# Nanobody edits against a Lachnospiraceae GntR family transcriptional regulator

Target sequence: MAVINYRDARPIYEQIADHYKQLILSGVMQEDEQMPSVRALAVELATNPNTIQKAYAELTREGFMYTVKGKGNFVAGNPNLMDRKKDELKNRLSEIRKEGAQLGIDMDALWAQTREDN

Starting nanobody (VHH), numbered sequentially along the chain: QVQLQESGGGLVQPGGSLRLSCAASGSTSSIVAMGWYRQDPGKGRELVALINTGGRTVYAGSVKGRFTISRDNAKNTVYLEMSSLKPEDTAVYYCNALVRSSGGIFPDFWGQGTQVTVSS

Folding the sequences together gives this model.
């Protein structure tokens, strides 16, 4: 089972949550696609259903998944994924600007040069 | 059933580059993503990079900016271009292919692994 690696120091529920995060971020699983039921995934991964429930709770808390009572669990929508990608890019830009400022580089001038290289 | 064959591993000096390849064969029409994981002795396997059939990629934070994953869907082959290699990149690298099944379950298939060693 590639999803669970028993030699990994991380708890099993974190490994499962990370697996589905990667599927969602990569676009393999799309908005409003239904997640496997807790029972079905527990059987497939040969693990306790409570472990799957904990993984799904983590996914929901982080905004990757939502629950419809009586219907199941579903992949969260595009606006949340796009907002997270924007935040990641903003953080990377912030780190680049901090590094340049520490070196005494005019980061606004450097940024203008990247637009000319397009 | 999918078979994966890796190539391109080896010994390289710090700062060097390697290119890994992974060719998929068998029932390849259901593959939805391919990628690379790595494993240090005594540690779990970690995702390095993943690419779906549409070209969208995911990278581990530790390799962003140094590694590039790409794919040739016609050949069912993925490549990992590794540059600015560090001793911490030393690991067995495994190719992985994800196959769509029903119910949001994605069975996967693994290669046998290729050793990458970064050492003086």
């Amino acid at each position: 089972m590639a999803v669970i690696n028993y030699r990994d120091a991380r708890p099993i529920y974190e490994q499962i949550a990370d697996h589905y995060k990667q599927l969602i971020l990569s676009g393999v699983m799309q908005e409003d696609e239904q997640m496997p039921s807790v029972r079905a995934l527990a059987v497939e991964l040969a693990t306790n259903p409570n472990t799957i429930q904990k993984a799904y709770a983590e996914l929901t808390r982080e905004g990757f998944m939502y629950t419809v009572k009586g219907k199941g669990n579903f992949v969260a929508g595009n606006p949340n994924l796009m907002d997270r990608k924007k935040d990641e890019l903003k953080n990377r830009l912030s780190e680049i600007r901090k590094e340049g400022a520490q070196l005494g580089i005019d980061m606004d001038a450097l940024w203008a040069q990247t637009r000319e290289d397009n | 059933q999918v078979q994966l064959q890796e190539s391109g591993g080896g010994l390289v000096q710090p700062g060097g580059s390697l290119r890994l390849s992974c060719a998929a064969s068998g029932s390849t029409s259901s593959i939805v993503a391919m990628g690379w994981y790595r494993q240090d002795p005594g540690k779990g396997r970690e995702l390095v990079a993943l690419i779906n059939t549409g070209g969208r990629t995911v990278y581990a934070g530790s390799v962003k900016g140094r590694f590039t994953i790409s794919r040739d869907n016609a050949k069912n082959t993925v490549y990992l271009e590794m540059s600015s290699l560090k001793p911490e990149d030393t690991a067995v690298y495994y190719c992985n292919a994800l196959v769509r099944s029903s119910g949001g379950i994605f069975p996967d298939f693994w290669g046998q692994g290729t050793q990458v060693t970064v050492s003086s």

All structures and effects on binding were computed, not measured.

## Gly104Arg and Phe106Lys

In the binder's CDR3, the Gly104 backbone hydrogen-bonded to target Tyr20, and Phe106 packed against target Leu23, Val28 and Met29. Predicted binding was reduced, and the variant could not be placed reliably. Lysine probably suited that hydrophobic patch poorly, though arginine may also have contributed.

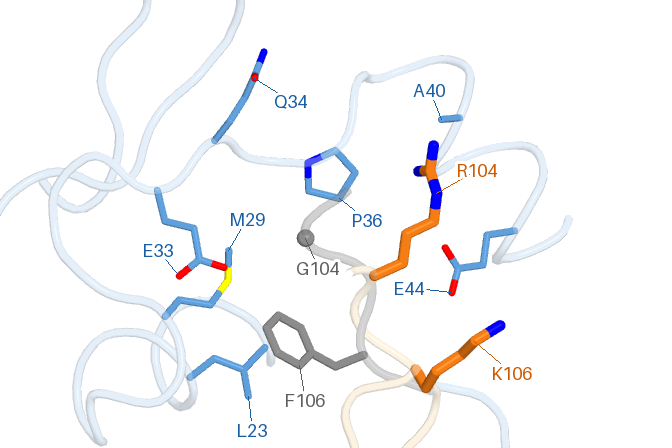
Phe106Lys and Gly104Arg near target Leu23, Met29 and Gln34, with old side chains gray, new ones orange and target residues blue. These views use one predicted model apiece and draw its polar contacts as dashes; a bond that most other predictions lack is treated as absent in the text.

## Asn52Gln, Arg56Gln and Gly104Val

In CDR2, Asn52 hydrogen-bonded to the backbone of target Ser26, while Arg56 lay against target Ser26 and Gly27, near the like-charged Lys85. Gly104 bonded to target Tyr20. Together, the edits were predicted to impair binding. The pose became uncertain, leaving no contacts to explain why.

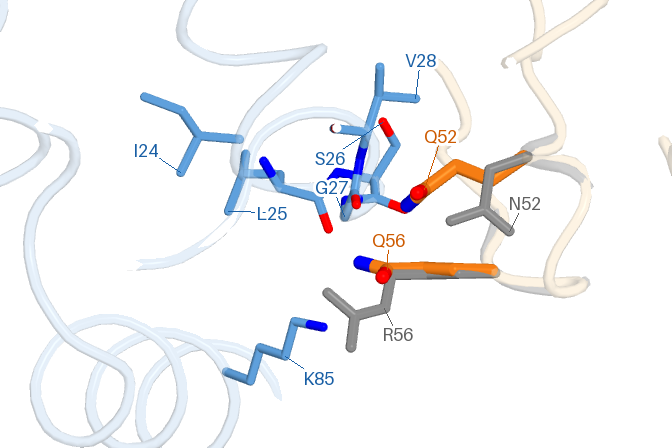
Arg56Gln and Asn52Gln overlaid on the parent's pose, near target Ser26, Gly27 and Lys85.

## Asn52Leu and Arg56Lys

This variant changed the same two CDR2 residues beside target Ser26. Predicted binding was essentially unchanged, so the parent sequence stayed. Leu52 packed against target Ser26, Gly27 and Val28, Lys56 took over the bond to the Ser26 backbone, and binder Val32 lost contact with Val28. These changes may have cancelled out.

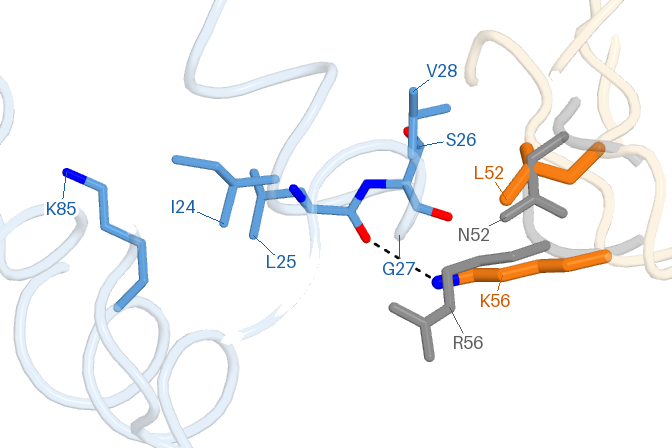
Arg56Lys and Asn52Leu beside target Ser26, Gly27 and Val28.

## Gly104Asn, Pro107Leu and Asp108Asn

In CDR3, Gly104 offered only its backbone bond, Pro107 had no stable contact, and Asp108 grazed target Ala2. Predicted affinity was higher, and the variant became the parent sequence.

Asn104 kept the Tyr20 bond, packed against target Met29 and hydrogen-bonded to the backbone of target Gln34. Asn108 paired backbone to backbone with Ala2, while Leu107 made only light contacts. Binder Ser101, Ile105 and Phe106 gained contacts with target Glu44, Ala40 and His19, respectively. The loop's broader fit apparently outweighed the loss of binder Arg100's salt bridge to target Glu33 and its bond to Val28.

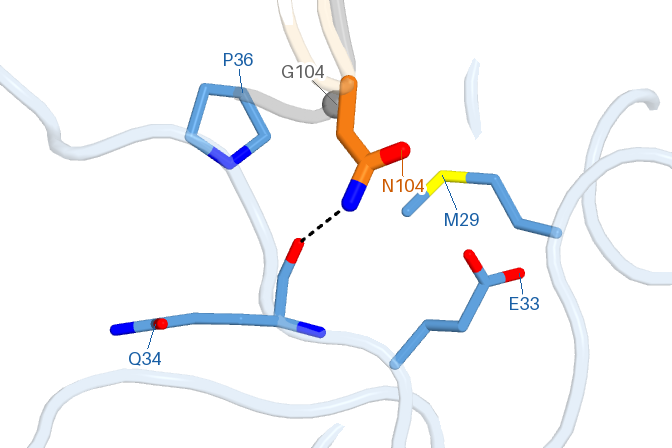
Gly104Asn among target Met29, Glu33, Gln34 and Pro36.

## Asn104Ser and Ile105Val

Asn104 reached target Tyr20, Met29 and Gln34, and Ile105 packed against target Pro36, Ala40, Leu41 and Glu44. Shortening both sharply lowered predicted affinity. No dependable pose emerged, perhaps because the smaller side chains left this surface underfilled.

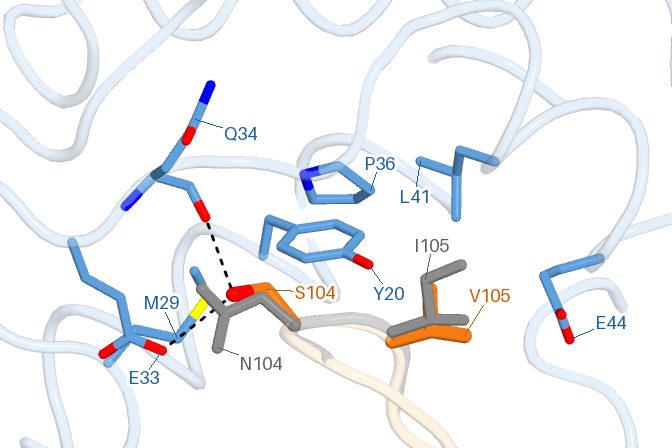
Ile105Val and Asn104Ser near target Met29, Gln34, Pro36 and Leu41.

## Asn108Leu

Asn108 made a backbone hydrogen bond with target Ala2. Leucine here was predicted to impair binding. It packed against target Val3 and His19, but the Ala2 bond was absent. An uncharged amide may suit this spot better than a hydrophobic group of similar size.

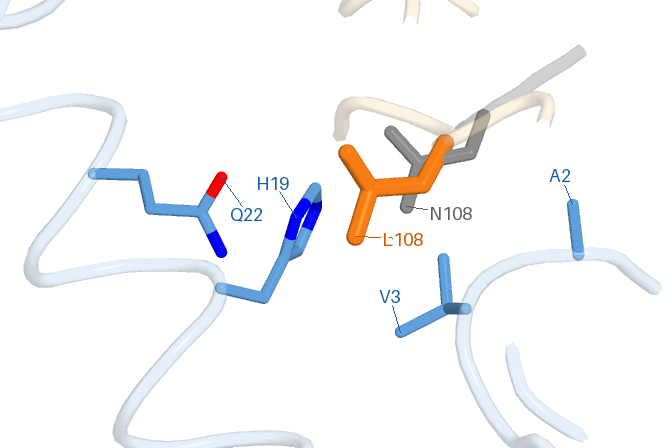
Asn108Leu beside target Ala2, Val3 and His19.

## Ile105Leu and Phe109Glu

Ile105 sat against target Pro36, Ala40, Leu41 and Glu44, whereas Phe109, also in CDR3, only brushed target Met1. Predicted binding fell steeply, and the binder's position was unresolved. Leucine's different branching, the new negative charge, or both could have been responsible.

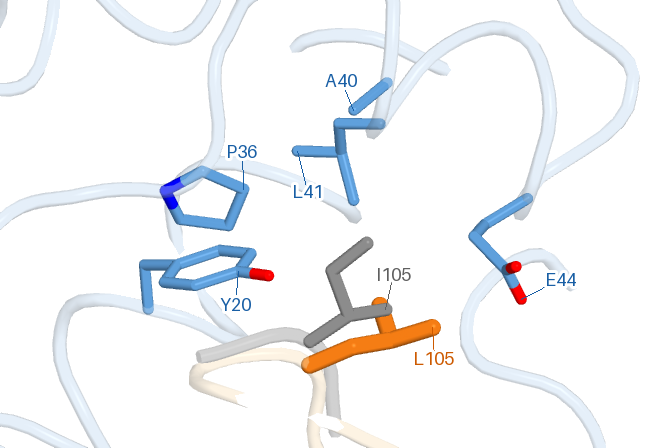
Ile105Leu near target Pro36, Ala40, Leu41 and Glu44.

## Arg56Leu, Phe106Leu and Phe109Met

Arg56 bonded to the backbone of target Leu25 and lay against Ser26 and Gly27. Phe106 covered target Leu23, Val28 and Met29, with a backbone bond to His19, and Phe109 grazed Met1. Predicted affinity was much lower, with no reliable pose. Losing the large ring at 106 was a plausible cause, but was not tested alone.

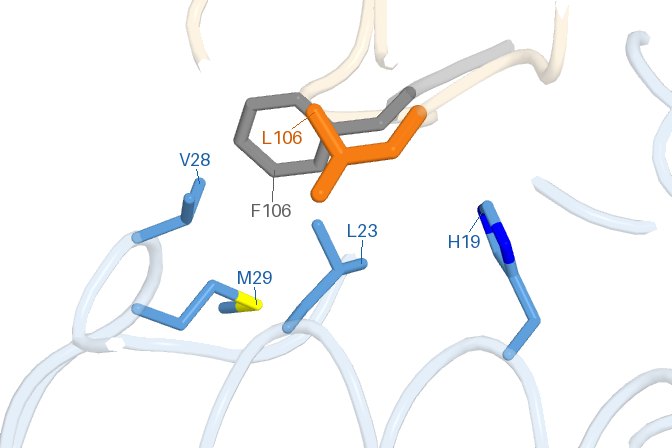
Phe106Leu overlaid on the parent's pose, near target His19, Leu23, Val28 and Met29.

## Val58Thr and Asn108Asp

Val58 in CDR2 packed against target Leu25 and Ser26, and Asn108 bonded to target Ala2. The pair reduced predicted binding. Thr58 only skimmed Ser26, and Asp108 touched Ala2 without the hydrogen bond. Binder Arg100 regained its salt bridge to target Glu33, but binder Ser101 lost its bond to Glu44, suggesting that CDR3 had slipped back toward its starting arrangement.

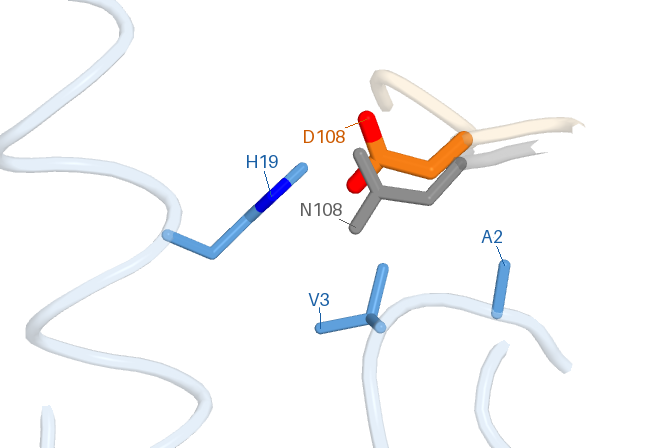
Asn108Asp beside target Ala2, Val3 and His19.

## Val58Thr

Here the valine against target Leu25 and Ser26 was changed alone. The edit was predicted to improve binding and was carried forward, which pointed to Asp108 as the previous variant's liability. Thr58 touched both residues only lightly, and binder Leu50 lost its packing on Ser26, so the contacts did not explain the gain.

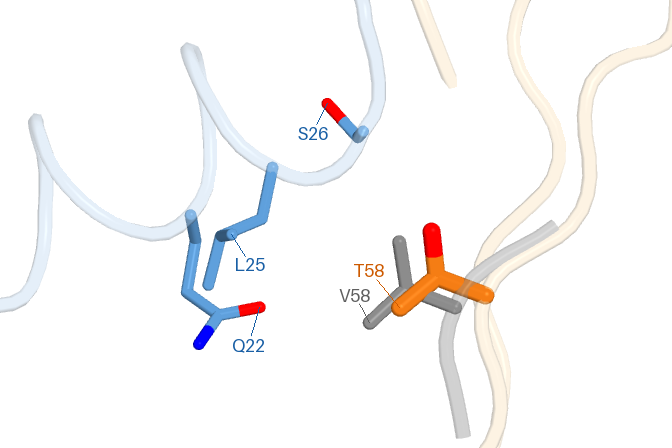
Val58Thr beside target Gln22, Leu25 and Ser26.

## Leu98Ile and Ser101Leu

In CDR3, Leu98 packed against target Leu23, and Ser101 hydrogen-bonded to target Glu44. Predicted binding was improved, and both edits joined the parent sequence. Ile98 retained Leu23, Leu101 packed against Glu44, and the binder's Phe106 backbone gained a bond to target Tyr20. Binder Asn52 and Arg56 lost their bonds to the target backbone, so a better-seated CDR3 may have mattered more than those CDR2 contacts.

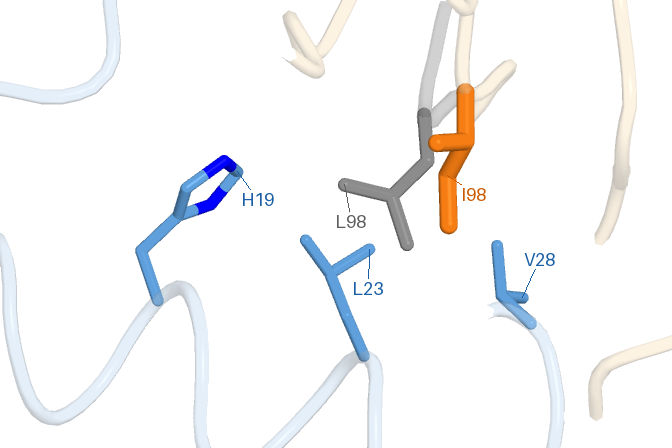
Leu98Ile near target His19, Leu23 and Val28.

## Leu50Ile, Leu101Ile and Asn108Lys

In this parent, Leu50 in CDR2 grazed target Ser26 and Val28, Leu101 lay against Glu44, and Asn108 lightly touched Met1, Ala2 and His19. Predicted affinity dropped. Ile50 packed against Ser26, Ile101 kept Glu44, and Lys108 bonded to the Ala2 backbone and leaned on His19. Other contacts also formed, but binder Phe106 lost its Tyr20 bond, which may have cost more than they added.

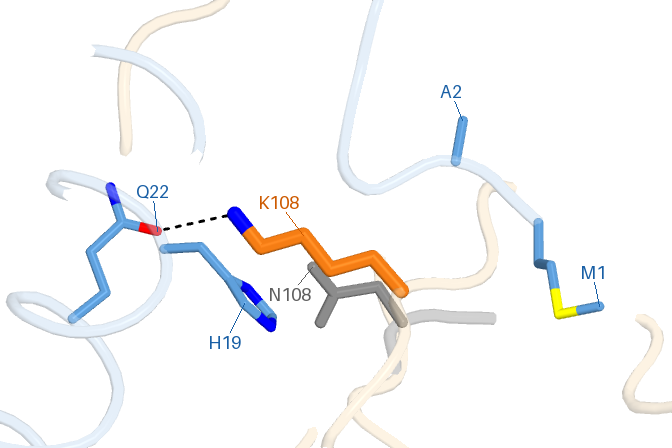
Asn108Lys near target Met1, Ala2, His19 and Gln22.

## Asn52Thr and Arg56Lys

By now Asn52 only grazed target Gly27, and Arg56 brushed target Leu25, Ser26 and Gly27. Predicted affinity rose, making this variant the parent sequence. Thr52 lightly touched target Ser26 and Val28, and Lys56 kept arginine's loose contacts. Nothing in these contacts accounted for the improvement.

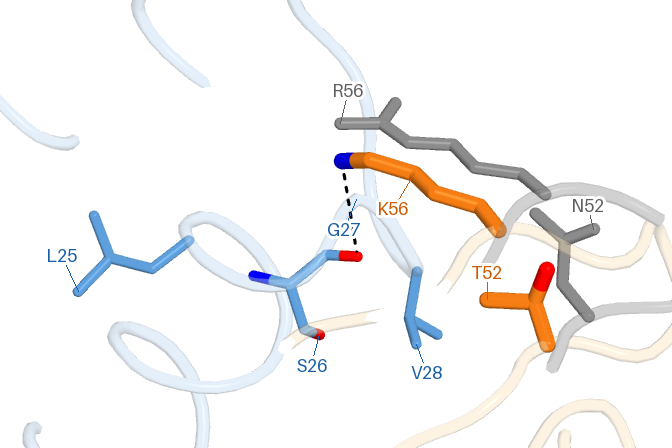
Arg56Lys and Asn52Thr along target Leu25, Ser26, Gly27 and Val28.

## Asn104Gly and Asn108Leu

Asn104 engaged target Tyr20, Met29 and Gln34, while Asn108 hydrogen-bonded to target Ala2 and His19. Replacing both was predicted to impair binding. The backbone bonds to Tyr20 and Ala2 survived, but Gly104 lost Met29 and Gln34, and Leu108 merely packed against His19. The amide side chains probably supplied something the backbone could not.

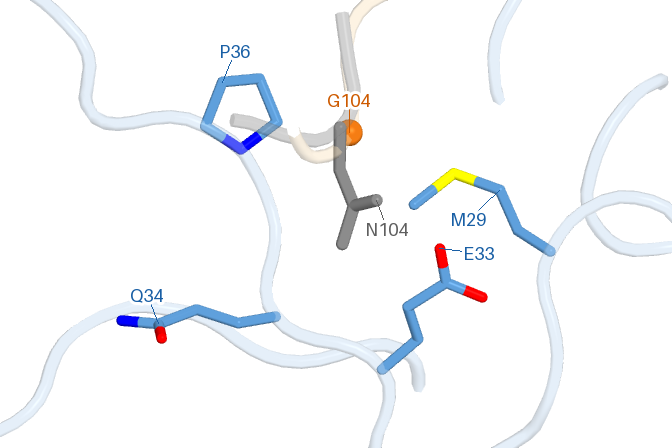
Asn104Gly near target Met29, Glu33, Gln34 and Pro36.

## Thr58His, Leu101Gly and Ile105Leu

Thr58 rested on target Ser26, Leu101 on Glu44, and Ile105 on Pro36, Ala40, Leu41 and Glu44. Predicted binding was greatly reduced. His58 packed against Leu25 and Ser26, but Gly101 made no lasting contact and Leu105 missed Ala40. Binder Asn104 lost target Tyr20 and Met29, and binder Phe106 lost its His19 bond, suggesting that CDR3 had been unseated.

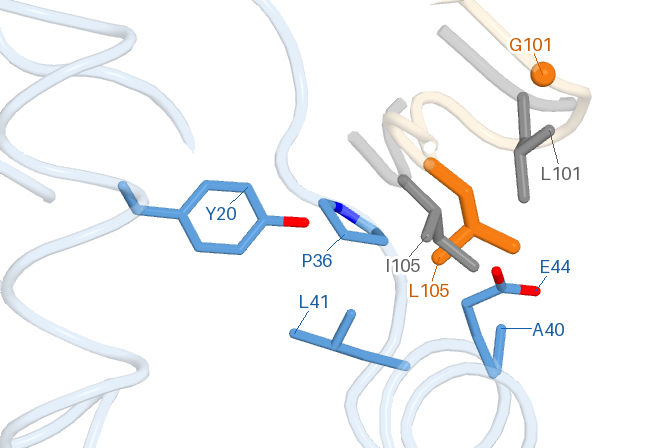
Ile105Leu and Leu101Gly near target Pro36, Ala40, Leu41 and Glu44.

## Asn104Gly

This variant changed only Asn104, which touched target Tyr20, Met29 and Gln34. Predicted affinity was lower. Glycine kept just the backbone bond to Tyr20, so asparagine's value likely lay in packing against Met29 and bonding to the Gln34 backbone.

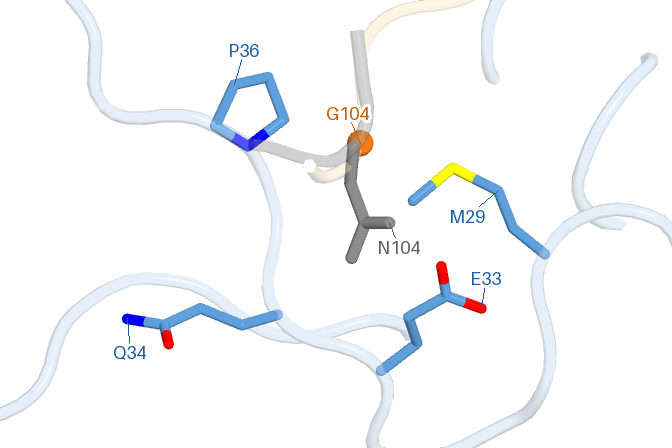
Asn104Gly beside target Met29, Gln34 and Pro36.

## The final design and what the target favors

The best design carried Asn52Thr, Arg56Lys, Val58Thr, Leu98Ile, Ser101Leu, Gly104Asn, Pro107Leu and Asp108Asn. Its interface was modelled with confidence, and its predicted affinity was far higher than the starting nanobody's.

Final sequence: QVQLQESGGGLVQPGGSLRLSCAASGSTSSIVAMGWYRQDPGKGRELVALITTGGKTTYAGSVKGRFTISRDNAKNTVYLEMSSLKPEDTAVYYCNAIVRLSGNIFLNFWGQGTQVTVSS

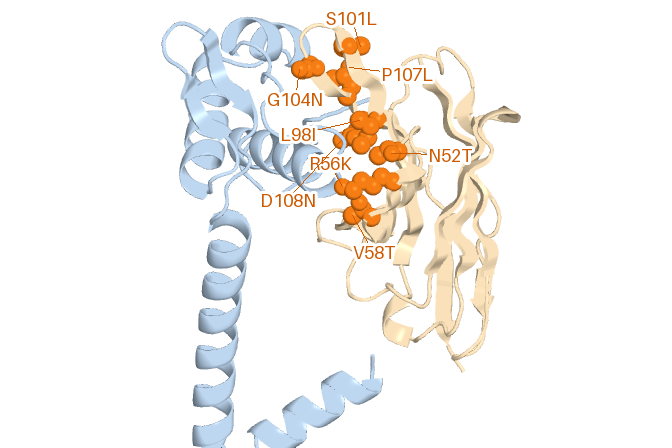
The final complex, with the target pale blue, the binder pale orange and side chains that differ from the start as orange spheres.

The predictions favor an interface carried by CDR3. Its core is an aromatic Phe106 on target Leu23, Val28 and Met29, and a beta-branched Ile105 on target Pro36, Ala40, Leu41 and Glu44. Backbone bonds to target His19 and Tyr20 hold this stretch of the loop. On either side, uncharged amides are preferred: Asn104 toward target Met29 and Gln34, and Asn108 toward Ala2 and His19.

Hydrophobic side chains fit around this core, with Ile98 on target Leu23, Leu101 on Glu44, and Leu107 and Phe109 on Met1. CDR2 needs only light contact near target Ser26, with threonine favored over valine at 58. Neither its hydrogen bonds nor the salt bridge from binder Arg100 appeared essential.

The predictions argue against glycine at 104 and against leucine or a charge at 108. Replacing Ile105 or Phe106 also looks risky: every such variant had lower predicted affinity, although each included other edits.